The target, a carboxymuconolactone decarboxylase-like domain-containing protein, or possibly one domain of it, had the sequence: MPSISHFRTPELARLPKTARRVLDRRAARLGFYPNFFLTFALRPLHLARWAAHYDELMLGRSELSALDRELIAVVVSRVNGCAYCLTTHGARLRVLSGDAAWGDSVARDFRRAGLDGRTRGMLEFAVKLTRRPESVSGKDLTRLRRHGFSEDGCWDILETAAMFNFTNRVATGSGVRPNFQYHRMGRGKTSRP

The starting design, a 63-residue minibinder, had the sequence: MKKKKTDAEKEAIVNKIVAKYVKRGYTDNEVYLVLYDIKTDKLDIDSEDELDELVKEGLKKAR

Predicted starting complex, target first:
């Protein structure tokens, strides 16, 4: 039986109730258990707390749309070369946008995907924070403000990019394998113009 | 014309190819990253030999 990572996979039946509930809720939404969650369940209380924070960050109230936040996820994952996170968030980008070709173009190279200046500015900050965090300064935040982001919006951009730097490293470091189902998400029907 | 493979059959082919290149010294992540780009370009590759050749080429370009 193929392993899903370099680490043992905890048995669902033996997980604490809090961690099991997190996994079951994800599976109900997706139709399968995400391998990242199964792997992270090695530390069930860490999984539960991370998932709660992740959900608030990615789905909670923000001036960033859910699409904006998935764009950050995809772009950071491309920069860090995280195959798992690129696969999962590329899939979510296709689903949220309803445009698989556009989602694929962003995942390949967001600078050539026809994004507007505000969105591109957000993603360029996420790239800079990922590649050269030591060079980030108040000037970068001023530039985000000039793109129309409030101080709260700048914080959400910052924290979202940092979250995906965390998850990219956990996924890559654990060797977690992408679930095959992600490849088809957002592609189930013929393309639309 | 050959019958299209199921998702389970396609997954088994992917797993076999990943194991092959990991045994040759690539990381899982390197192989899956190449596979991601192949699948976004060519969504329904059913041939193990064709997929293997594309992965081999992709890994050479990445290194």
């Amino acid at each position: 039986m193929p392993s899903i990572s370099h680490f043992r996979t905890p048995e669902l039946a033996r997980l604490p109730k809090t961690a099991r509930r997190v996994l079951d809720r994800r599976a109900a939404r997706l139709g399968f258990y995400p391998n990242f969650f199964l792997t992270f369940a090695l530390r069930p209380l860490h999984l539960a707390r991370w998932a709660a924070h992740y959900d608030e960050l990615m789905l909670g109230r923000s001036e960033l749309s859910a699409l904006d936040r998935e764009l950050i996820a995809v772009v950071v994952s491309r920069v860090n070369g995280c195959a798992y996170c690129l696969t999962t968030h590329g899939a979510r980008l296709r689903v949220l946008s309803g445009d698989a070709a556009w989602g694929d173009s962003v995942a390949r190279d967001f600078r050539r995907a026809g994004l507007d200046g505000r969105t591109r500015g957000m993603l360029e900050f996420a790239v800079k924070l990922t590649r050269r965090p030591e060079s980030v300064s108040g000037k970068d935040l001023t530039r985000l403000r000039r793109h129309g982001f409030s101080e709260d919006g700048c914080w959400d951009i910052l924290e979202t990019a940092a979250m995906f730097n965390f998850t990219n490293r956990v996924a890559t470091g654990s060797g977690v394998r992408p679930n095959f189902q992600y490849h088809r998400m957002g592609r189930g029907k013929t393309s639309r113009p | 014309m050959k019958k299209k493979k199921t998702d389970a059959e396609k997954e088994a082919i992917v797993n076999k190819i990943v194991a092959k290149y990991v045994k040759r010294g690539y990381t899982d992540n390197e192989v899956y990253l190449v596979l991601y780009d192949i699948k976004t370009d060519k969504l329904d590759i059913d041939s193990e030999d064709e997929l293997d050749e594309l992965v081999k080429e992709g890994l050479k370009k990445a290194r």

The site combined a largely nonpolar patch on the target (Gly81, Ala83, Leu86, Thr87) and the aromatic Phe180 with several arginines (Arg78, Arg108, Arg177, Arg184, Arg187). The binder's first helix lay against Phe180, while its second helix and the following loop covered the rest. All structures and binding effects described here were inferred by computation, not observed. Each candidate was made from, and compared with, the best design so far, called the reference; substitutions were always in the binder.

## Candidate 1: position 39

With phenylalanine in place of Lys39, in the second helix, computed binding went down sharply. The lysine had rested against the target's His183. A ring might have been expected to suit that neighbor, but no reliable complex was predicted, so contacts could not explain the loss.

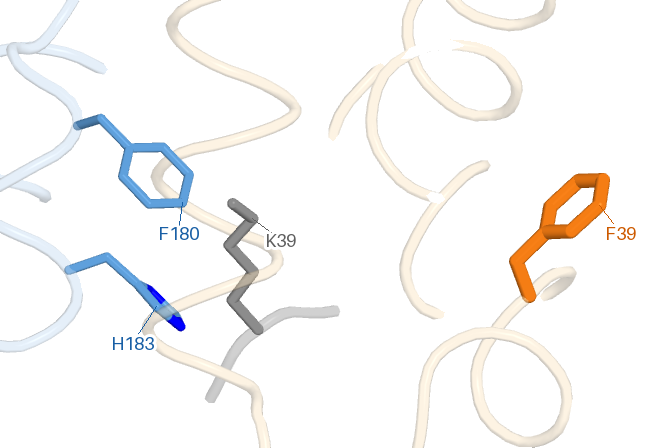
Phenylalanine in place of Lys39, overlaid on the earlier pose near Phe180 and His183, with the old side chain gray, the new one orange and target residues blue. Throughout, dashed lines are the polar contacts of just the one model drawn; a bond that most other predictions lack is treated as absent in the text.

## Candidate 2: positions 11, 36 and 41

Alanine in place of Glu11, lysine in place of Tyr36 and tyrosine in place of Asp41 gave a far inferior score. The original residues had respectively touched the target's Phe180, covered Leu86, Thr87 and Ala107, and paired with Arg108. No dependable pose emerged, although a charge on the nonpolar patch was a plausible liability.

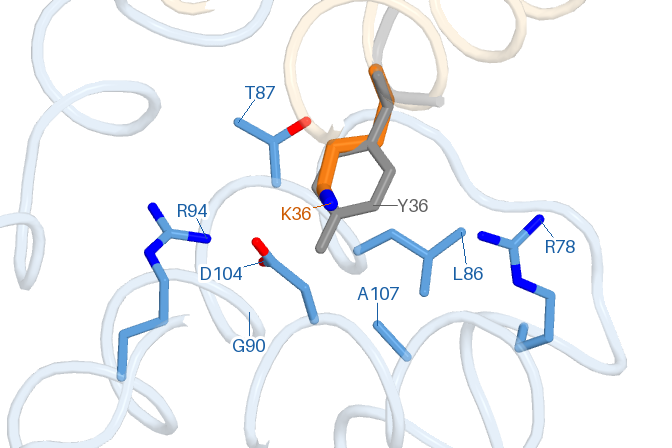
Lysine in place of Tyr36, near the target's Leu86, Thr87 and Ala107.

## Candidate 3: position 11

Glutamine in place of Glu11, in the first helix, sent computed binding down. The glutamate had packed against the target's Phe180, whereas the glutamine only grazed it and Pro178. Since the two side chains are similar in size, losing the charge may have shifted how the helix sat.

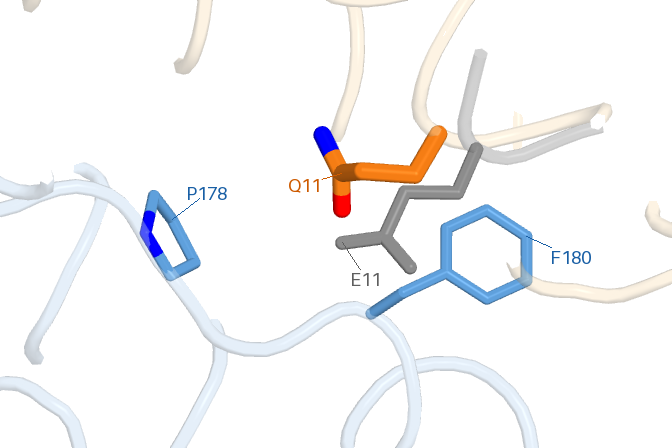
Glutamine in place of Glu11, beside the target's Pro178 and Phe180.

## Candidate 4: positions 33 and 44

A candidate with isoleucine in place of Leu33 and glutamate in place of Asp44 was inferior by the score. Isoleucine kept the leucine's contacts with the target's Gly81 and Ala83, but the longer acid in the loop lost the salt bridge to Arg184. That was the visible cost, though isoleucine's different branching could also have mattered.

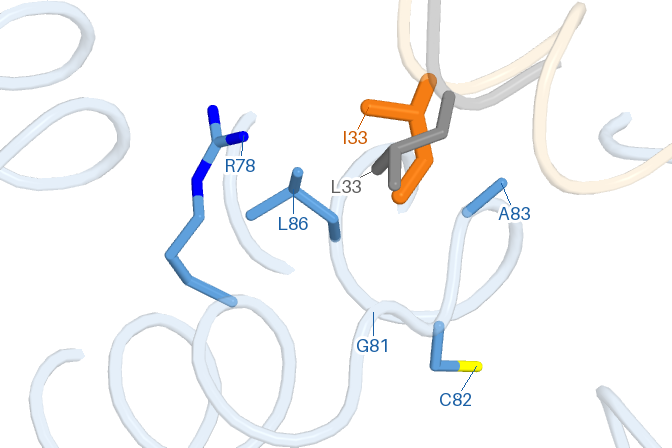
Isoleucine in place of Leu33, near the target's Gly81 and Ala83.

## Candidate 5: positions 29 and 41

When threonine was put in place of Asn29 and serine in place of Asp41, computed binding fell steeply. The asparagine had hydrogen-bonded to the target's backbone at Gly81 and Ala83 and packed against Thr172; the shorter threonine scarcely reached them. Serine also gave up the salt bridge to Arg108, so the two losses could not be separated.

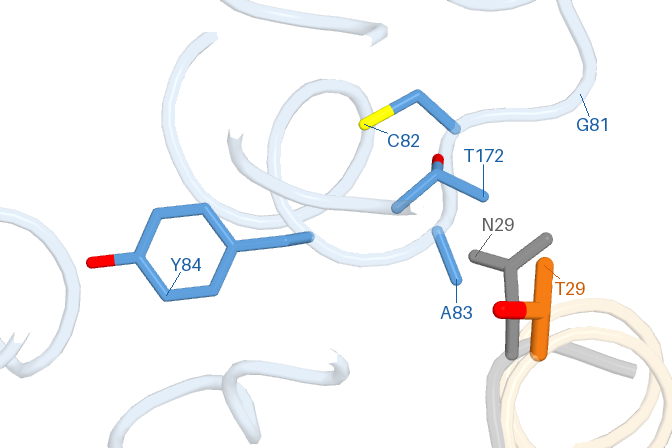
Threonine in place of Asn29, near the target's Gly81, Ala83 and Thr172.

## Candidate 6: positions 33 and 36

Alanine in place of Leu33, with phenylalanine in place of Tyr36, lowered computed binding. Phenylalanine preserved the tyrosine's packing on the target's Leu86, Thr87 and Ala107. Alanine lost Gly81 and only brushed Ala83, making the vacated space the likelier cause.

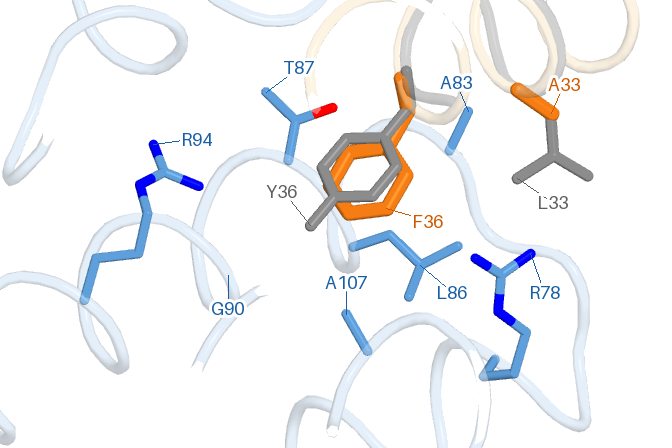
Phenylalanine in place of Tyr36 and alanine in place of Leu33, near the target's Ala83, Leu86 and Thr87.

## Candidate 7: position 29

Proline in place of Asn29 proved inferior by the score. It still packed against the target's Thr172 but, lacking a side-chain amide, made no hydrogen bonds to Gly81 or Ala83. As a lone substitution, it suggested that those bonds were valuable, although proline also constrains the backbone.

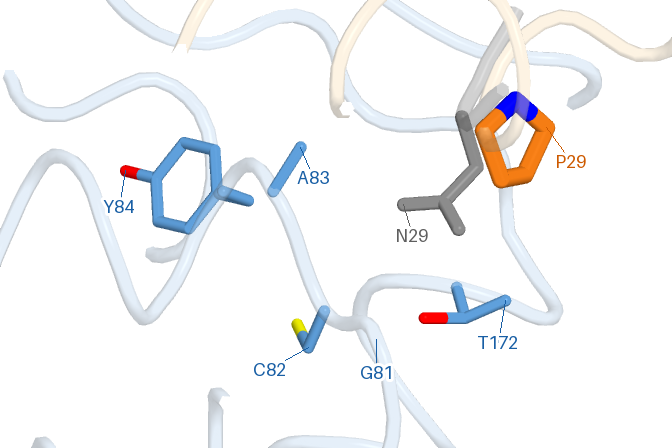
Proline in place of Asn29, near the target's Gly81, Ala83 and Thr172.

## Candidate 8: positions 11, 39 and 43

Valine in place of Glu11, glutamine in place of Lys39 and serine in place of Leu43 left computed binding essentially unchanged. Valine maintained packing on the target's Phe180, glutamine added a hydrogen bond to His183, and serine lost the leucine's contact with Arg187. These effects were either small or offsetting, and the starting design remained the reference.

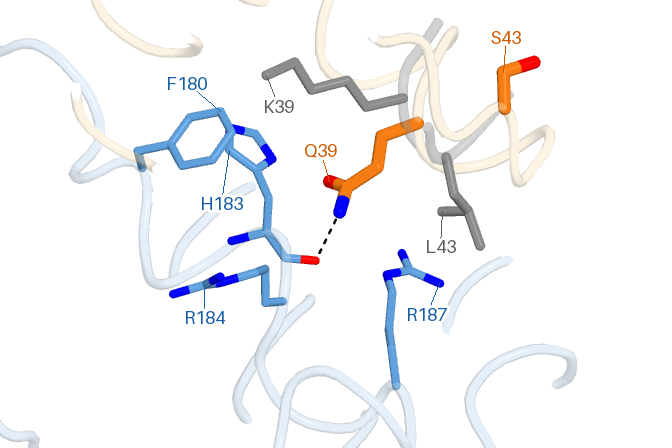
Glutamine in place of Lys39 and serine in place of Leu43, near the target's His183 and Arg187.

## Candidate 9: positions 15, 29 and 36

With glutamate in place of both Asn15 and Asn29, and histidine in place of Tyr36, the design was far inferior by the score. Asn15 had made no lasting target contact, and the candidate could not be placed with confidence. Glutamate presumably could not donate Asn29's hydrogen bonds, and histidine offered the target's Leu86 a smaller, more polar ring.

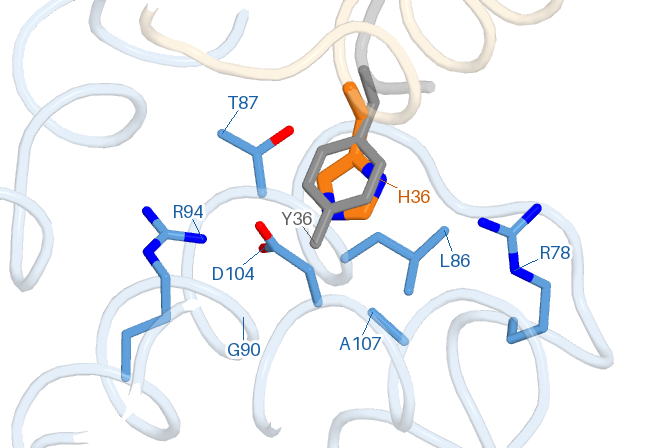
Histidine in place of Tyr36, near the target's Leu86, Thr87 and Ala107.

## Candidate 10: positions 32, 33 and 40

Aspartate in place of Tyr32, valine in place of Leu33 and glutamine in place of Thr40 drove computed binding far down. Aspartate formed a salt bridge with the target's Arg177, and glutamine added hydrogen bonds to Asp104. However, the tyrosine's packing on Arg177 and Pro178 disappeared, and valine reached Ala83 but not Gly81. The new polar contacts apparently could not repay the lost packing.

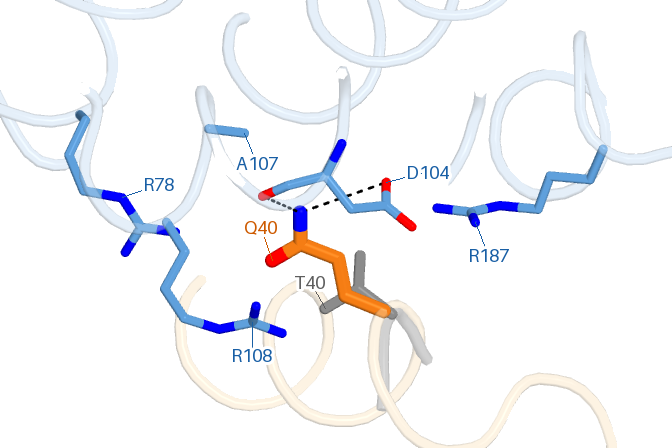
Glutamine in place of Thr40, near the target's Asp104 and Arg108.

## Candidate 11: positions 36, 39 and 41

Phenylalanine in place of Tyr36, proline in place of Lys39 and glutamine in place of Asp41 scored about level with the reference, which was retained. The ring kept its contacts, while those with the target's His183 and Arg108 vanished, and the binder's Thr40 moved from Asp104 to hydrogen-bond with Arg187. Neither the tyrosine hydroxyl nor the Asp41 salt bridge seemed essential.

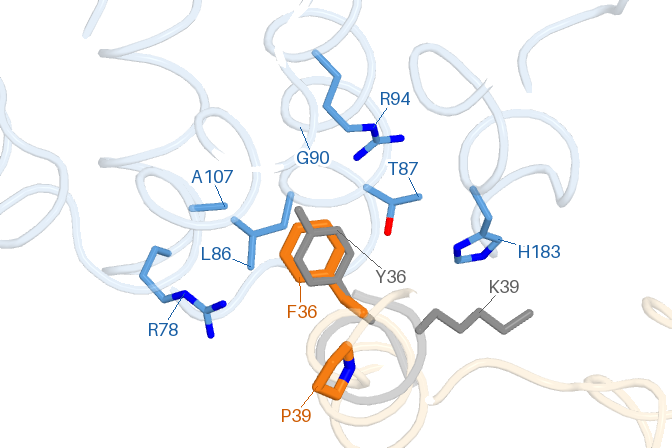
Phenylalanine in place of Tyr36 and proline in place of Lys39, near the target's Leu86, Thr87 and His183.

## Candidate 12: positions 7 and 10

With asparagine in place of Asp7 and methionine in place of Lys10, computed binding went up. Asparagine exchanged a salt bridge with the target's Arg184 for a hydrogen bond and packed against Phe180 and Gln181. Methionine stayed on Phe180 while removing a positive charge near Arg184, plausibly relieving repulsion. The binder's Val14 also met Phe180, and its Lys5 backbone bonded to Arg184. Both substitutions were carried forward.

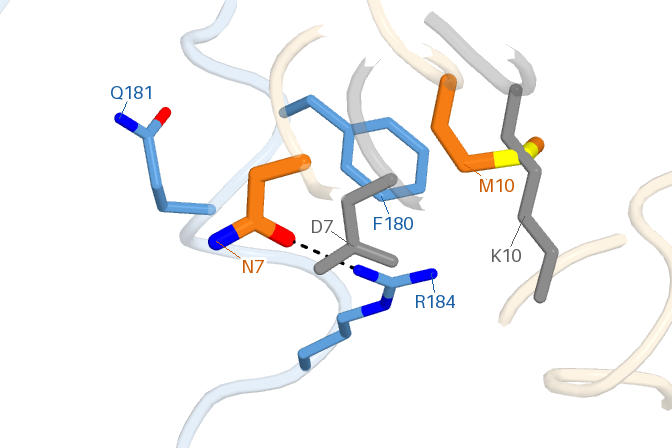
Asparagine in place of Asp7 and methionine in place of Lys10, beside the target's Phe180, Gln181 and Arg184.

## Candidate 13: positions 6, 7 and 32

Glutamate in place of Thr6, histidine in place of Asn7 and valine in place of Tyr32 were together much inferior by the score. Threonine's faint contact with the target's Arg184 disappeared, as did the bond from the binder's Lys5. Histidine still bonded to Arg184 but lost Gln181, and valine touched Ala83 and Pro178 but not Arg177. Removing Tyr32 again accompanied a large loss, though it was not isolated.

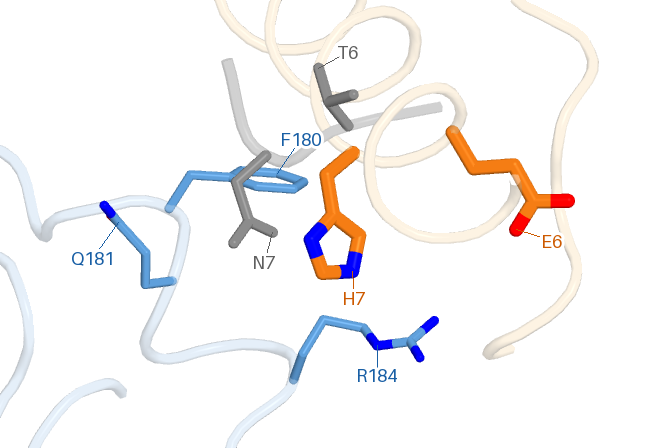
Histidine in place of Asn7 and glutamate in place of Thr6, near the target's Phe180, Gln181 and Arg184.

## Candidate 14: positions 11, 28 and 43

Glutamine in place of Glu11, arginine in place of Asp28 and proline in place of Leu43 raised computed binding, forming the new reference. Arginine abandoned the salt bridge to the target's Arg177, hydrogen-bonded to the backbone of Ser3, Ile4 and Gly175, and packed against Ser5 and His6. Its long reach and multiple donors suit backbone carbonyls, making it a likely but unproven source of the gain. Glutamine, unfavorable alone earlier, now bonded to the Phe180 backbone, while proline kept the Arg187 contact.

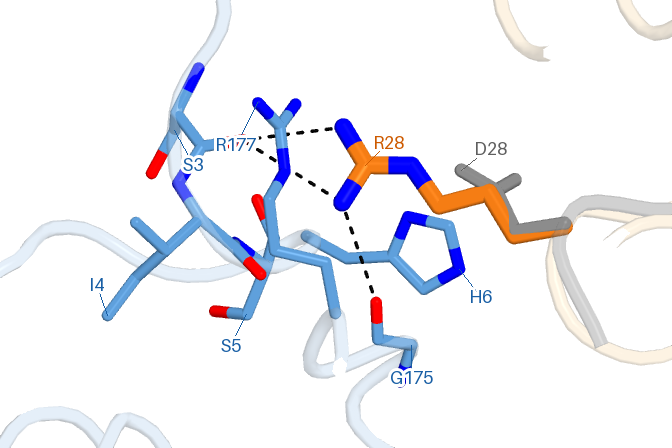
Arginine in place of Asp28, near the target's Ser3, Ile4, Gly175 and Arg177.

## Candidate 15: position 39

Phenylalanine in place of Lys39, tried on this reference, was superior by the score and was kept. The lysine by now touched both Phe180 and His183 of the target, and the ring packed against the same pair. The binder's Asn15 gained contact with Arg177, while Tyr36 lost Ala107. The contrast with the first candidate suggested that the intervening substitutions had created a setting that suited a nonpolar side chain.

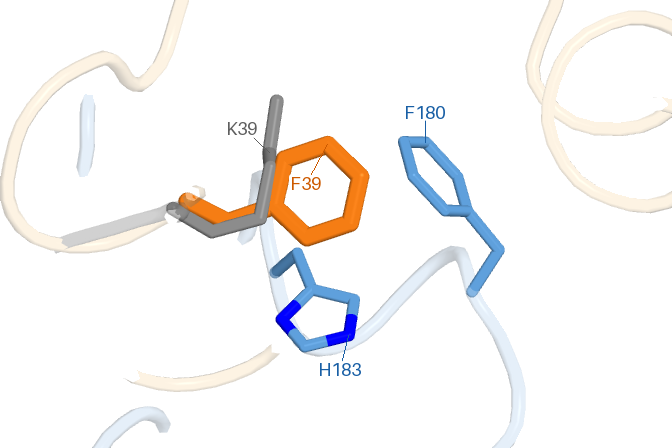
Phenylalanine in place of Lys39, beside the target's Phe180 and His183.

## Candidate 16: positions 18, 41 and 43

After isoleucine was put in place of Val18, glutamine in place of Asp41 and aspartate in place of Pro43, computed binding held roughly steady, and the reference stood. Position 18 shifted from the target's Met1 to Pro2 and Arg177, and the binder's Tyr32 bonded to the Arg177 backbone. These gains may have balanced the lost contacts with Arg108 and Arg187 and the broken salt bridge between the binder's Asp37 and Arg78.

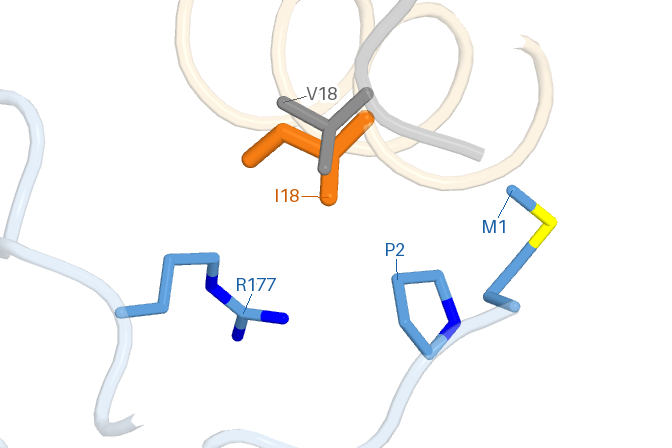
Isoleucine in place of Val18, near the target's Met1, Pro2 and Arg177.

## Candidate 17: position 39

Isoleucine in place of Phe39 made no appreciable difference to the score and was not adopted. It packed against the target's His183 without reaching Phe180, suggesting that nonpolar bulk mattered more here than an aromatic ring.

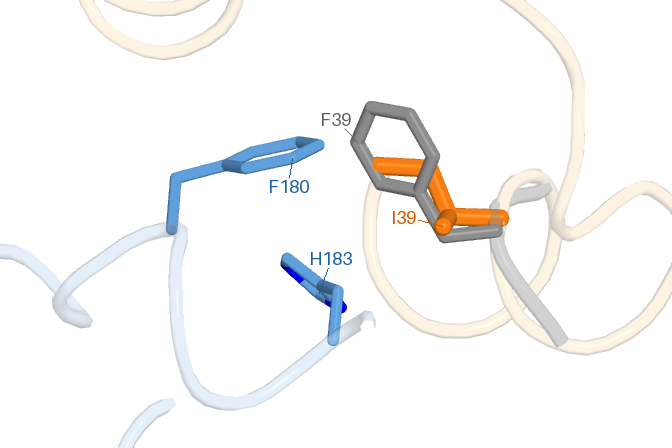
Isoleucine in place of Phe39, near the target's Phe180 and His183.

## Candidate 18: positions 22 and 28

With leucine in place of Val22 and tyrosine in place of Arg28, computed binding dropped severely. No trustworthy pose was obtained. Valine had only skimmed the target's Met1, so the likelier cause was tyrosine's inability to reproduce arginine's bonds to Ser3, Ile4 and Gly175.

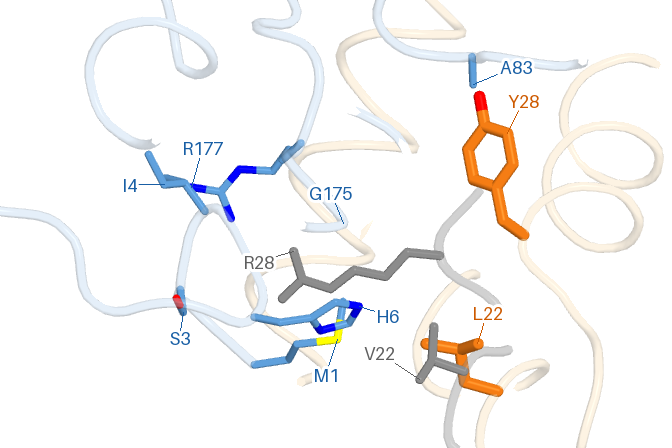
Tyrosine in place of Arg28 and leucine in place of Val22, overlaid on the earlier pose near the target's Met1, Ser3, Ile4 and Gly175.

## The final design and the target's preferences

Candidate 15 was the best design, far superior to the start by the score and with a confidently predicted interface. It carried the new residues Asn7, Met10, Gln11, Arg28, Phe39 and Pro43 in the sequence: MKKKKTNAEMQAIVNKIVAKYVKRGYTRNEVYLVLYDIFTDKPDIDSEDELDELVKEGLKKAR

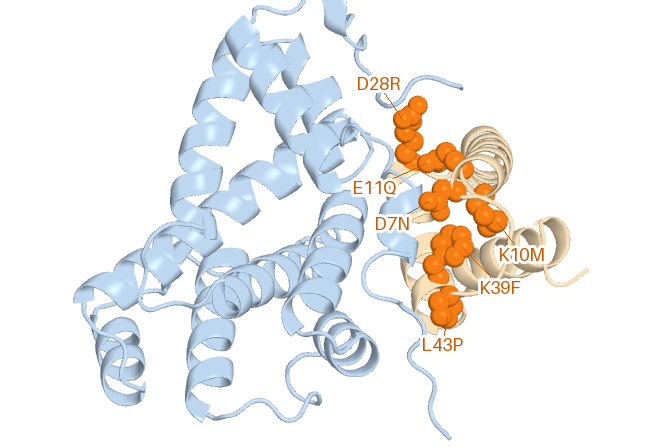
The final complex, with the target pale blue, the binder pale orange and side chains differing from the start as orange spheres.

The predictions favored a binder that surrounded the target's Phe180 with uncharged side chains: asparagine at 7, methionine at 10, glutamine at 11, valine at 14, and phenylalanine or isoleucine at 39. Context mattered, since Gln11 and Phe39 were each unfavorable alone in the starting design. Along the second helix, the predictions favored arginine at 28 and asparagine at 29 to bond with the target's backbone, tyrosine at 32 against Arg177 and Pro178, leucine at 33 against Ala83, and tyrosine or phenylalanine at 36 over Leu86 and Thr87. Much of this evidence came from combined substitutions.

Positions 41 and 43 appeared tolerant, and despite the target's many arginines, salt bridges were a poor guide to computed binding. The changes to avoid, on these predictions, were shrinking the side chains at 32 and 33, putting a charged or more polar residue at 36, leaving a positive charge at 10 beside Arg184, and removing the hydrogen-bond donors at 28 and 29.